A tryptophan on a helix marks this site on the target, a co-chaperone DjlA N-terminal domain-containing protein from Planctomycetia. The binder is a nanobody. Structures and outcomes alike come from comparing computed models, not from measurement.

Target sequence: MNANELLLTIRRLRPNYCESELLRLALLVSFQLPHTPVSDDQDLDRLCQEVSWQLSAACDQHAAVAEEIDQLAAESATEYQAEHLWTLVRALKVQSQLLNFYLGPDELTV

Starting nanobody: QVQLVETGGGLVQPGGSLRLSCTASGFTVSEYSMTWYRQAPGKQRELVAVIFASGGSTNYTDSVRGRFTISRDNTKNMVYLQMNSLKPEDTAVYYCNVFFSTSWGQGTQVTVSS

Here is the predicted structure of the unmutated complex.
Amino acid sequence: MNANELLLTIRRLRPNYCESELLRLALLVSFQLPHTPVSDDQDLDRLCQEVSWQLSAACDQHAAVAEEIDQLAAESATEYQAEHLWTLVRALKVQSQLLNFYLGPDELTV
Amino acid sequence: QVQLVETGGGLVQPGGSLRLSCTASGFTVSEYSMTWYRQAPGKQRELVAVIFASGGSTNYTDSVRGRFTISRDNTKNMVYLQMNSLKPEDTAVYYCNVFFSTSWGQGTQVTVSS
């Protein structure tokens, strides 16, 4: 499926989205098409729904990590513990995982 | 290391119920959006349900809405999928995961057959 066909199909499936919402959804969906066989509009609609949930989850995870780091800073300003290091490691891992979602799997070359 | 272990699958008659469990280690389930996926033989893995990190809101694919309920127990670090009114088309291997993970557990087989 080429980019023009994809955008036209998503516009039919999401007629109430504004242009910026359609373009964002189409871009994120296009990153997953090499790994997700799509044979008809029902398959594409399911992928669009999943990508929309992933974007919502990404926003939640950024906020949750930020809040956890703020609480850690407030509680442990004077003393370092192993759980503090684990929290920082988890925060970095979350950001790395979300970059793959935003950039697409083919953009990681290492 | 993050690990997820799915249990609770089995053979059940149409209209029956099962409760799947997901035990997580290496992270806290309340801090992440947790998902259930399923994969029938010869088909692609599909998202079934999500429970979002903040607020605990949930969402479901249309084919299971009203029949399945995702939940979590933060004190046990577990996620559940309550499956009611099961149909033959629900037959699949069920997996839990964090969104964006590339690591999958073994899953748990659910077979709905008369």
């Amino acid at each position: 499926m080429n980019a023009n066909e994809l955008l036209l199909t998503i516009r039919r499936l999401r007629p109430n989205y504004c242009e910026s919402e359609l373009l964002r959804l189409a871009l994120l969906v296009s990153f997953q098409l090499p790994h997700t066989p799509v044979s008809d509009d029902q398959d594409l609609d399911r992928l669009c729904q999943e990508v929309s949930w992933q974007l919502s989850a990404a926003c939640d995870q950024h906020a949750a990590v930020a809040e956890e780091i703020d609480q850690l800073a407030a509680e442990s300003a004077t003393e370092y513990q192993a759980e503090h290091l684990w929290t920082l490691v988890r925060a970095l891992k979350v950001q790395s995982q979300l970059l793959n979602f935003y950039l697409g799997p083919d953009e990681l070359t290492v | 290391q993050v690990q997820l272990v799915e249990t609770g699958g089995g053979l059940v008659q149409p209209g029956g119920s099962l409760r799947l469990s997901c035990t997580a280690s290496g992270f806290t389930v309340s801090e992440y959006s947790m998902t259930w996926y399923r994969q029938a033989p010869g088909k692609q893995r599909e998202l079934v349900a999500v429970i979002f990190a903040s607020g605990g809101s949930t969402n479901y694919t249309d084919s299971v809405r009203g029949r399945f309920t995702i939940s979590r127990d933060n004190t046990k670090n577990m996620v559940y999928l309550q499956m009611n009114s099961l149909k033959p088309e629900d037959t699949a291997v069920y997996y839990c995961n964090v969104f964006f993970s590339t690591s999958w557990g073994q899953g748990t087989q659910v077979t709905v057959s008369s």

Numbering is sequential along each chain, and residues are the nanobody's unless assigned to the target. Initially, Leu47, Val50, Asn59 and Phe99 surround target Trp53, while Phe100 lies against target Gln54, Ala58, Leu98 and Phe101. The baseline is the best design so far, beginning with this one.

## Trial 1: CDR1 and CDR2

With glycine in place of Glu31, lysine in place of Ser33, arginine in place of Ser54 and aspartate in place of Asn59, predicted affinity falls. Glycine cannot keep Glu31's salt bridge to target Arg90, and lysine may crowd target Ala57, but no reliable pose identifies a cause.

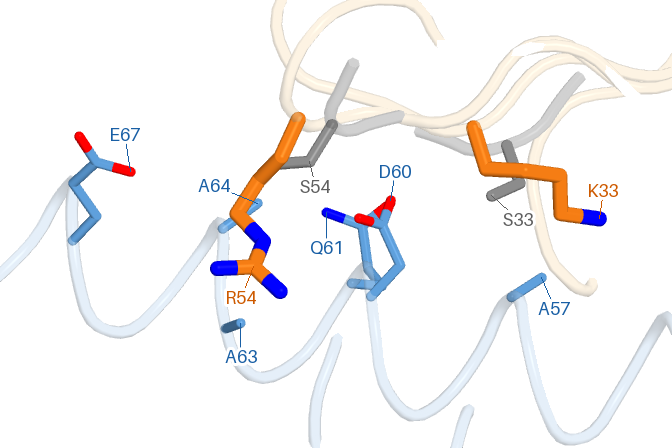
Arginine in place of Ser54 and lysine in place of Ser33 near target Ala57, Asp60 and Glu67, with old side chains gray, new ones orange and target residues blue. Each close-up shows one of several predicted models, with close polar atoms joined by dashes; some don't hold up in repeat predictions, and the text doesn't count them.

## Trial 2: positions 32 and 53

Leucine in place of Tyr32 and proline in place of Ala53 lower predicted affinity. Tyr32 rests against target Gln61 and Val94, while Ala53 grazes target Asp60. The variant's placement is uncertain; leucine's shorter reach or proline's rigid backbone may contribute.

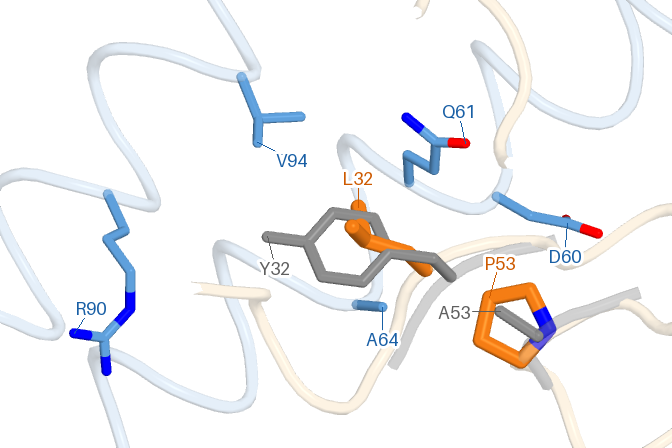
Leucine in place of Tyr32 and proline in place of Ala53, near target Asp60, Gln61 and Val94.

## Trial 3: all three loops

Aspartate in place of Tyr32, methionine in place of both Asn59 and Phe99, and tyrosine in place of Phe100 lower predicted affinity sharply. Packing partners of target Val94, Trp53 and Phe101 change together, and no dependable pose emerges. Aspartate plausibly suits nonpolar target Val94 poorly.

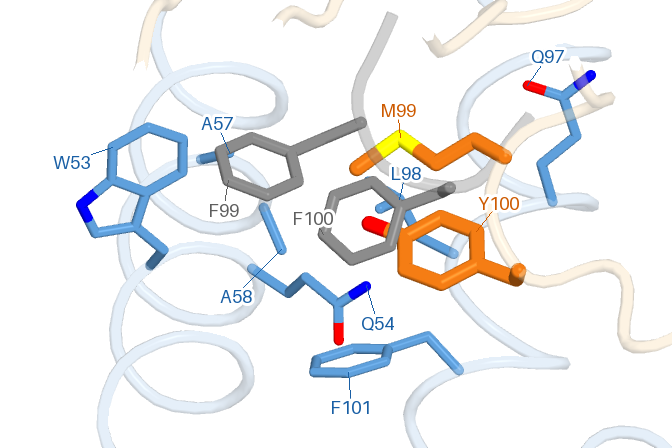
Tyrosine in place of Phe100 and methionine in place of Phe99, near target Trp53 and Phe101.

## Trial 4: CDR1 and CDR2

Given lysine in place of Ser33, leucine in place of both Val50 and Asn59, and histidine in place of Ser54, predicted affinity falls steeply. The new contacts are unresolved, although larger side chains could crowd target Ala57 and Trp53, which Ser33 and Val50 respectively touch.

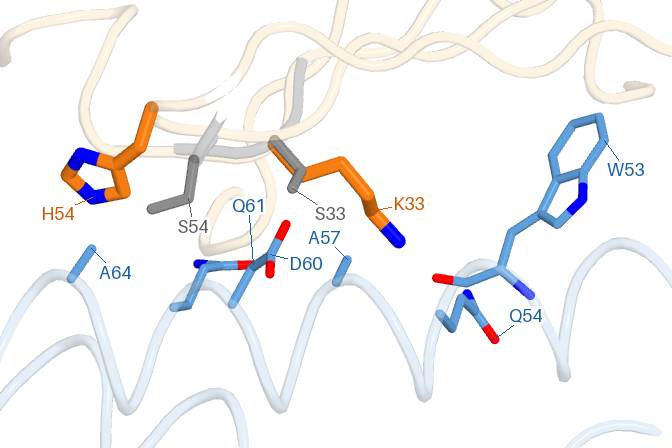
Lysine in place of Ser33 and histidine in place of Ser54, overlaid on the baseline pose near target Ala57 and Asp60.

## Trial 5: positions 50 and 59

Asparagine in place of Val50 and glycine in place of Asn59 reduce predicted affinity. Both original residues lean on target Trp53. The variant cannot be placed reliably, but making one neighbour polar and removing the other's side chain probably weakens packing around the ring.

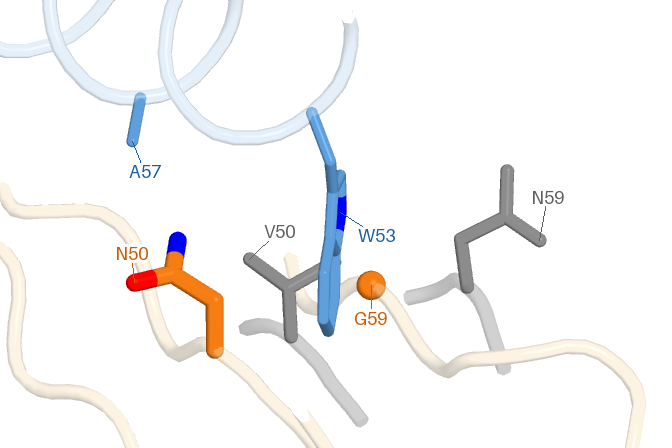
Asparagine in place of Val50 and glycine in place of Asn59, beside target Trp53 and Ala57.

## Trial 6: positions 32 and 52

With serine in place of Tyr32 and tyrosine in place of Phe52, predicted affinity falls. Serine may be too short to reach target Val94, whereas tyrosine could preserve Phe52's contact with target Ser56 and Ala57. The pose is too uncertain to confirm either idea.

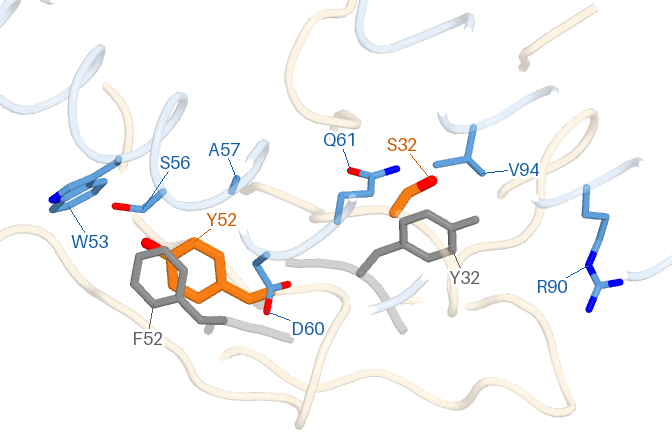
Tyrosine in place of Phe52 and serine in place of Tyr32, near target Ser56, Ala57 and Val94.

## Trial 7: positions 32 and 52–54

Arginine in place of both Tyr32 and Ser54, tyrosine in place of Phe52 and valine in place of Ala53 raise predicted affinity. All four mutations enter the baseline.

Where Ser54 only brushes target Asp60, Arg54 forms salt bridges with target Asp60 and Glu67 and lies along target Ala63 and Ala64. Arginine suits such a surface, with a hydrocarbon stem to cover alanines and a positive tip to meet carboxylates. Val53 also touches target Ala64, and both Val53 and Arg54 make backbone hydrogen bonds to target Asp60. Tyr52 keeps the old ring's contacts and adds that same aspartate.

Arg32 retains contact with target Val94 and trades packing against target Gln61 for a hydrogen bond to target Gln97. Elsewhere, Glu31 gains a backbone hydrogen bond to target Gln61, and Ser33 loosens from target Ala57. No single mutation can be credited.

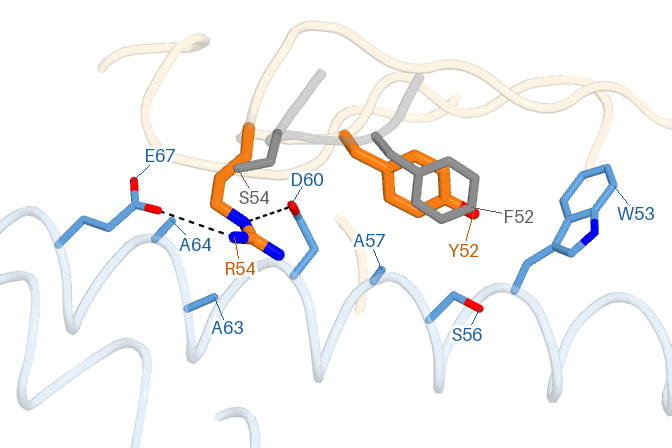
Arginine in place of Ser54 and tyrosine in place of Phe52, near target Asp60, Ala64 and Glu67.

## Trial 8: positions 31 and 53

With aspartate in place of Glu31 and threonine in place of Val53, predicted affinity falls. Asp31 keeps the salt bridge to target Arg90 but loses packing there and sits near the like charge of target Glu68. Thr53 retains valine's contacts and adds hydrogen bonds to target Asp60 and Gln61. Repulsion, or the cost of burying a hydroxyl, may outweigh these extra bonds.

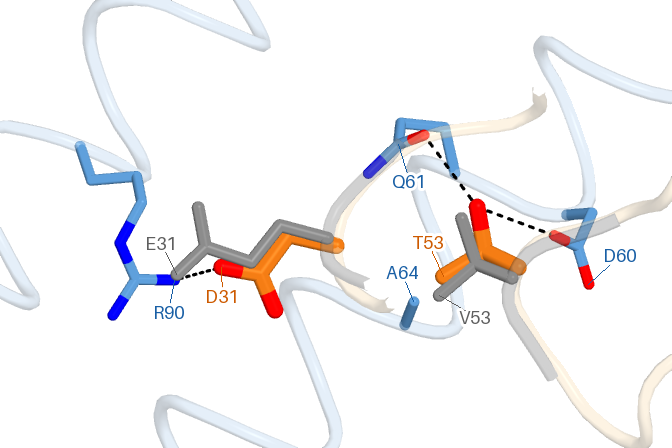
Threonine in place of Val53 and aspartate in place of Glu31, near target Asp60, Gln61 and Arg90.

## Trial 9: positions 32 and 54

Asparagine in place of both Arg32 and Arg54 brings a large fall in predicted affinity. No trustworthy pose results, but short, neutral asparagine cannot reproduce Arg54's salt bridges to target Asp60 and Glu67, and may not reach target Gln97 from position 32.

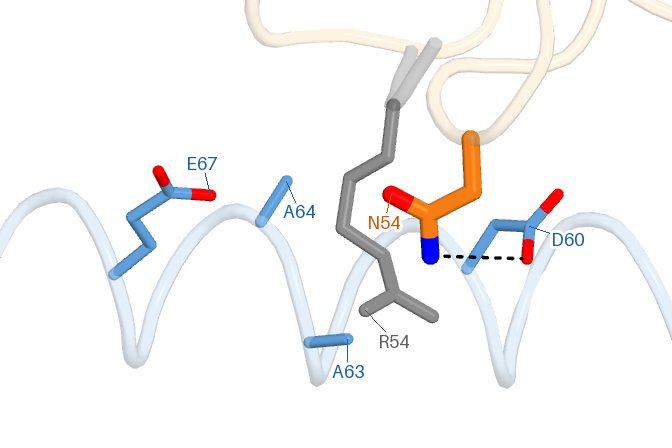
Asparagine in place of Arg54, near target Asp60 and Glu67.

## Trial 10: all three loops

With histidine in place of Arg32, alanine in place of Val53, arginine in place of Ser57 and glycine in place of Ser101, predicted affinity drops sharply. The serines have little target contact, so disturbed interactions of Arg32 with target Gln97 and Val53 with target Ala64 seem likelier causes, though the new arrangement is unresolved.

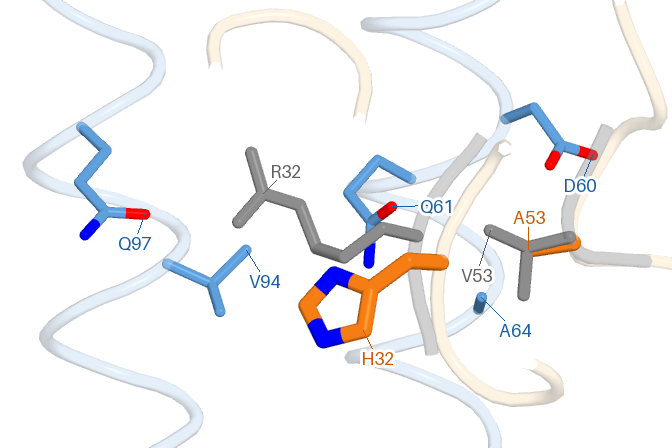
Alanine in place of Val53 and histidine in place of Arg32, near target Ala64, Val94 and Gln97.

## Trial 11: CDR1 and CDR2

Threonine in place of Glu31, isoleucine in place of Ser33, alanine in place of Val53 and arginine in place of Ser57 greatly reduce predicted affinity. Placement is unreliable. Isoleucine may be too bulky where Ser33 skims target Ala57, Asp60 and Gln61, and alanine offers target Ala64 less surface.

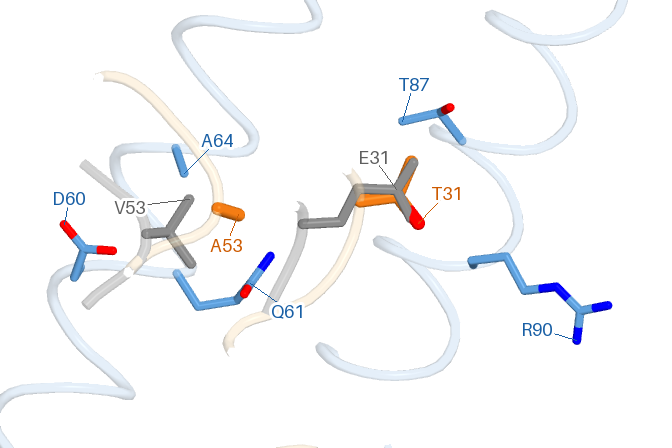
Threonine in place of Glu31 and alanine in place of Val53, near target Ala64 and Arg90.

## Trial 12: positions 33, 50, 99 and 100

This trial puts asparagine in place of Ser33, leucine in place of Val50, arginine in place of Phe99 and isoleucine in place of Phe100, and predicted affinity falls steeply. No convincing pose is found. A charge beside target Trp53, or a missing ring against target Leu98 and Phe101, could disrupt hydrophobic packing.

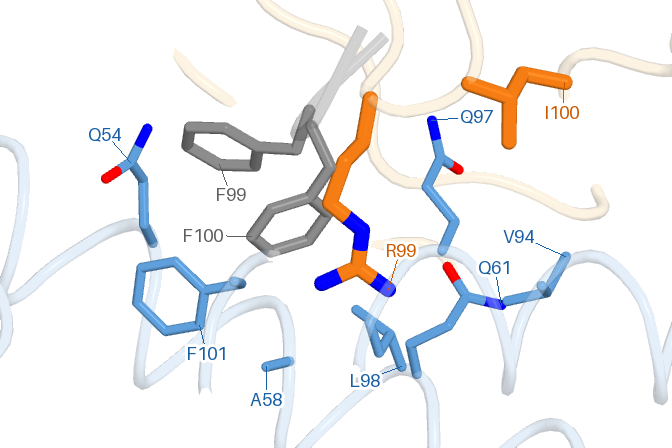
Arginine in place of Phe99 and isoleucine in place of Phe100, overlaid on the baseline pose near target Gln54, Leu98 and Phe101.

## Trial 13: positions 31 and 32

Aspartate in place of Glu31 and histidine in place of Arg32 lower predicted affinity sharply. The original pair engages target Gln61, Arg90, Val94 and Gln97; neither replacement holds a steady contact. Both are shorter, so the pair may lack the necessary reach.

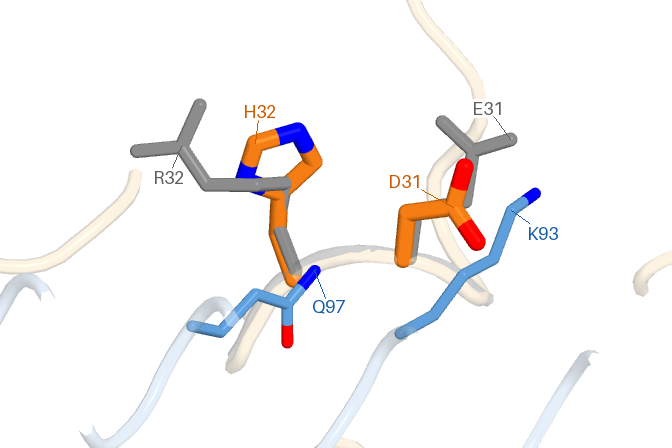
Aspartate in place of Glu31 and histidine in place of Arg32, near target Lys93 and Gln97, with the baseline overlaid on the new pose.

## Trial 14: CDR2 and CDR3

With phenylalanine in place of Tyr52, alanine in place of Val53, serine in place of Arg54 and tyrosine in place of Phe100, predicted affinity falls far below the baseline. Restoring the starting CDR2 presumably forfeits the network around target Asp60, Ala64 and Glu67, although the pose is doubtful and Tyr100 is not tested separately.

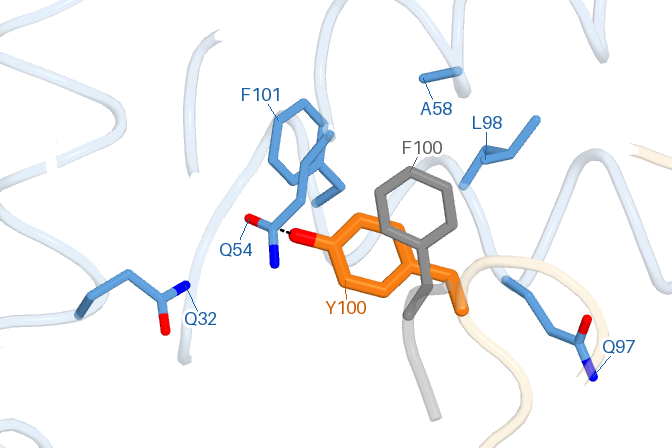
Tyrosine in place of Phe100, near target Gln54, Leu98 and Phe101.

## Trial 15: positions 31 and 99

With threonine in place of Glu31 and methionine in place of Phe99, predicted affinity rises, and both mutations join the baseline. Thr31 keeps the backbone hydrogen bond to target Gln61 but gives up the salt bridge to target Arg90. Met99 stays against target Gln54 and Ala57 while losing target Trp53, and Phe100 gains contact with target Ala57. Flexible methionine may let the neighbouring ring settle, but the contacts do not clearly explain the gain.

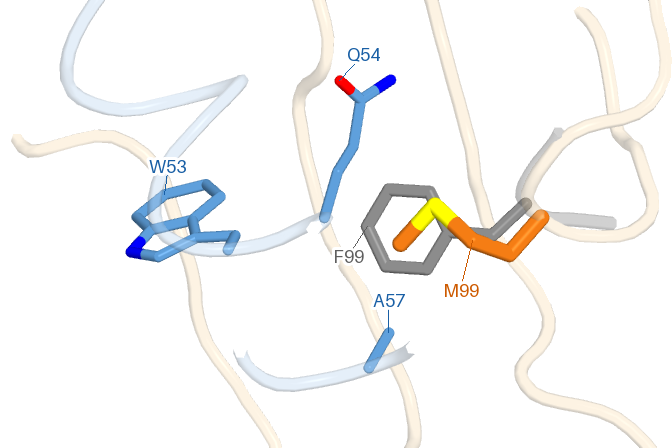
Methionine in place of Phe99, near target Trp53, Gln54 and Ala57.

## Trial 16: positions 59 and 100

Aspartate in place of Asn59 and tyrosine in place of Phe100 leave predicted affinity essentially unchanged, so neither is kept. Asp59 still touches target Trp53. Tyr100 preserves most ring packing and hydrogen-bonds to the backbone of target Gln54 and Ala58, but loses contact with target Ala57 and the backbone bond to target Gln97. These changes may offset one another.

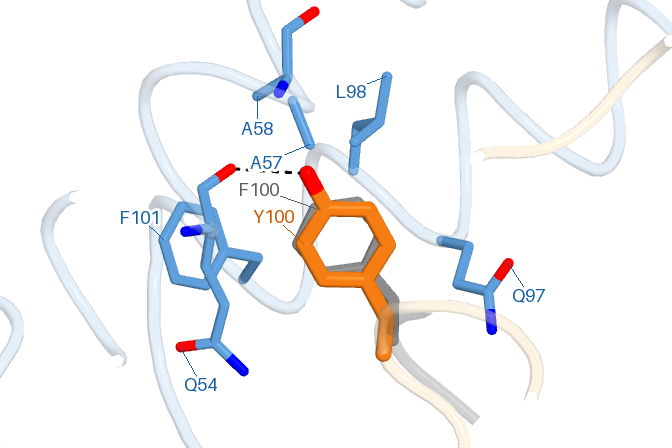
Tyrosine in place of Phe100, near target Gln54, Ala58 and Gln97.

## What the predictions favor

The best design comes from trial 15 and carries Thr31, Arg32, Tyr52, Val53, Arg54 and Met99. Its predicted affinity is far above that of the start, and its interface is modelled with moderate confidence.

Final nanobody: QVQLVETGGGLVQPGGSLRLSCTASGFTVSTRSMTWYRQAPGKQRELVAVIYVRGGSTNYTDSVRGRFTISRDNTKNMVYLQMNSLKPEDTAVYYCNVMFSTSWGQGTQVTVSS

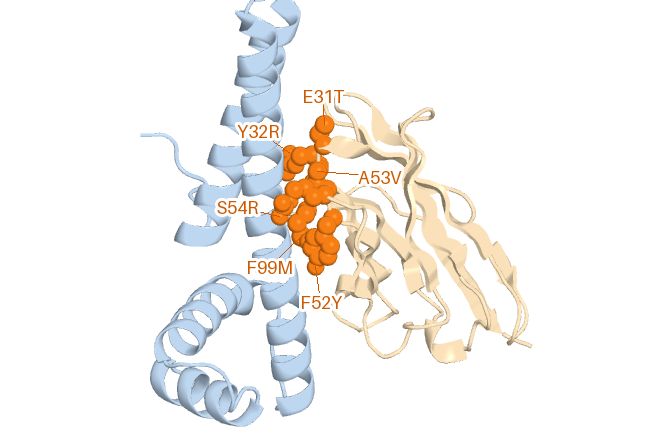
The final complex, with the target pale blue, the nanobody pale orange and side chains that differ from the start as orange spheres.

The predictions favor a CDR2 that complements the target's acidic, alanine-rich helix: an aromatic residue at 52, valine at 53 against target Ala64, and arginine at 54 bridging target Asp60 and Glu67. They also favor arginine at 32, long enough to touch target Val94 while hydrogen-bonding to target Gln61 and Gln97. Position 31 bonds through its backbone and need not be charged.

In CDR3, the preferred pairing is methionine at 99 and an aromatic ring at 100 against target Leu98 and Phe101. Leu47, Val50 and Asn59 cover target Trp53, while the framework adds Gln44 against target Pro37 and a salt bridge from Glu46 to target Arg46.

Shorter replacements at 32 or 54, larger ones at 33, aspartate at 31 and replacements for Val50 all accompany falls in predicted affinity and are best avoided. These preferences come from combined mutations and may depend on context, since Thr31, Tyr52, Arg54 and Met99 are each also introduced in a trial where predicted affinity falls.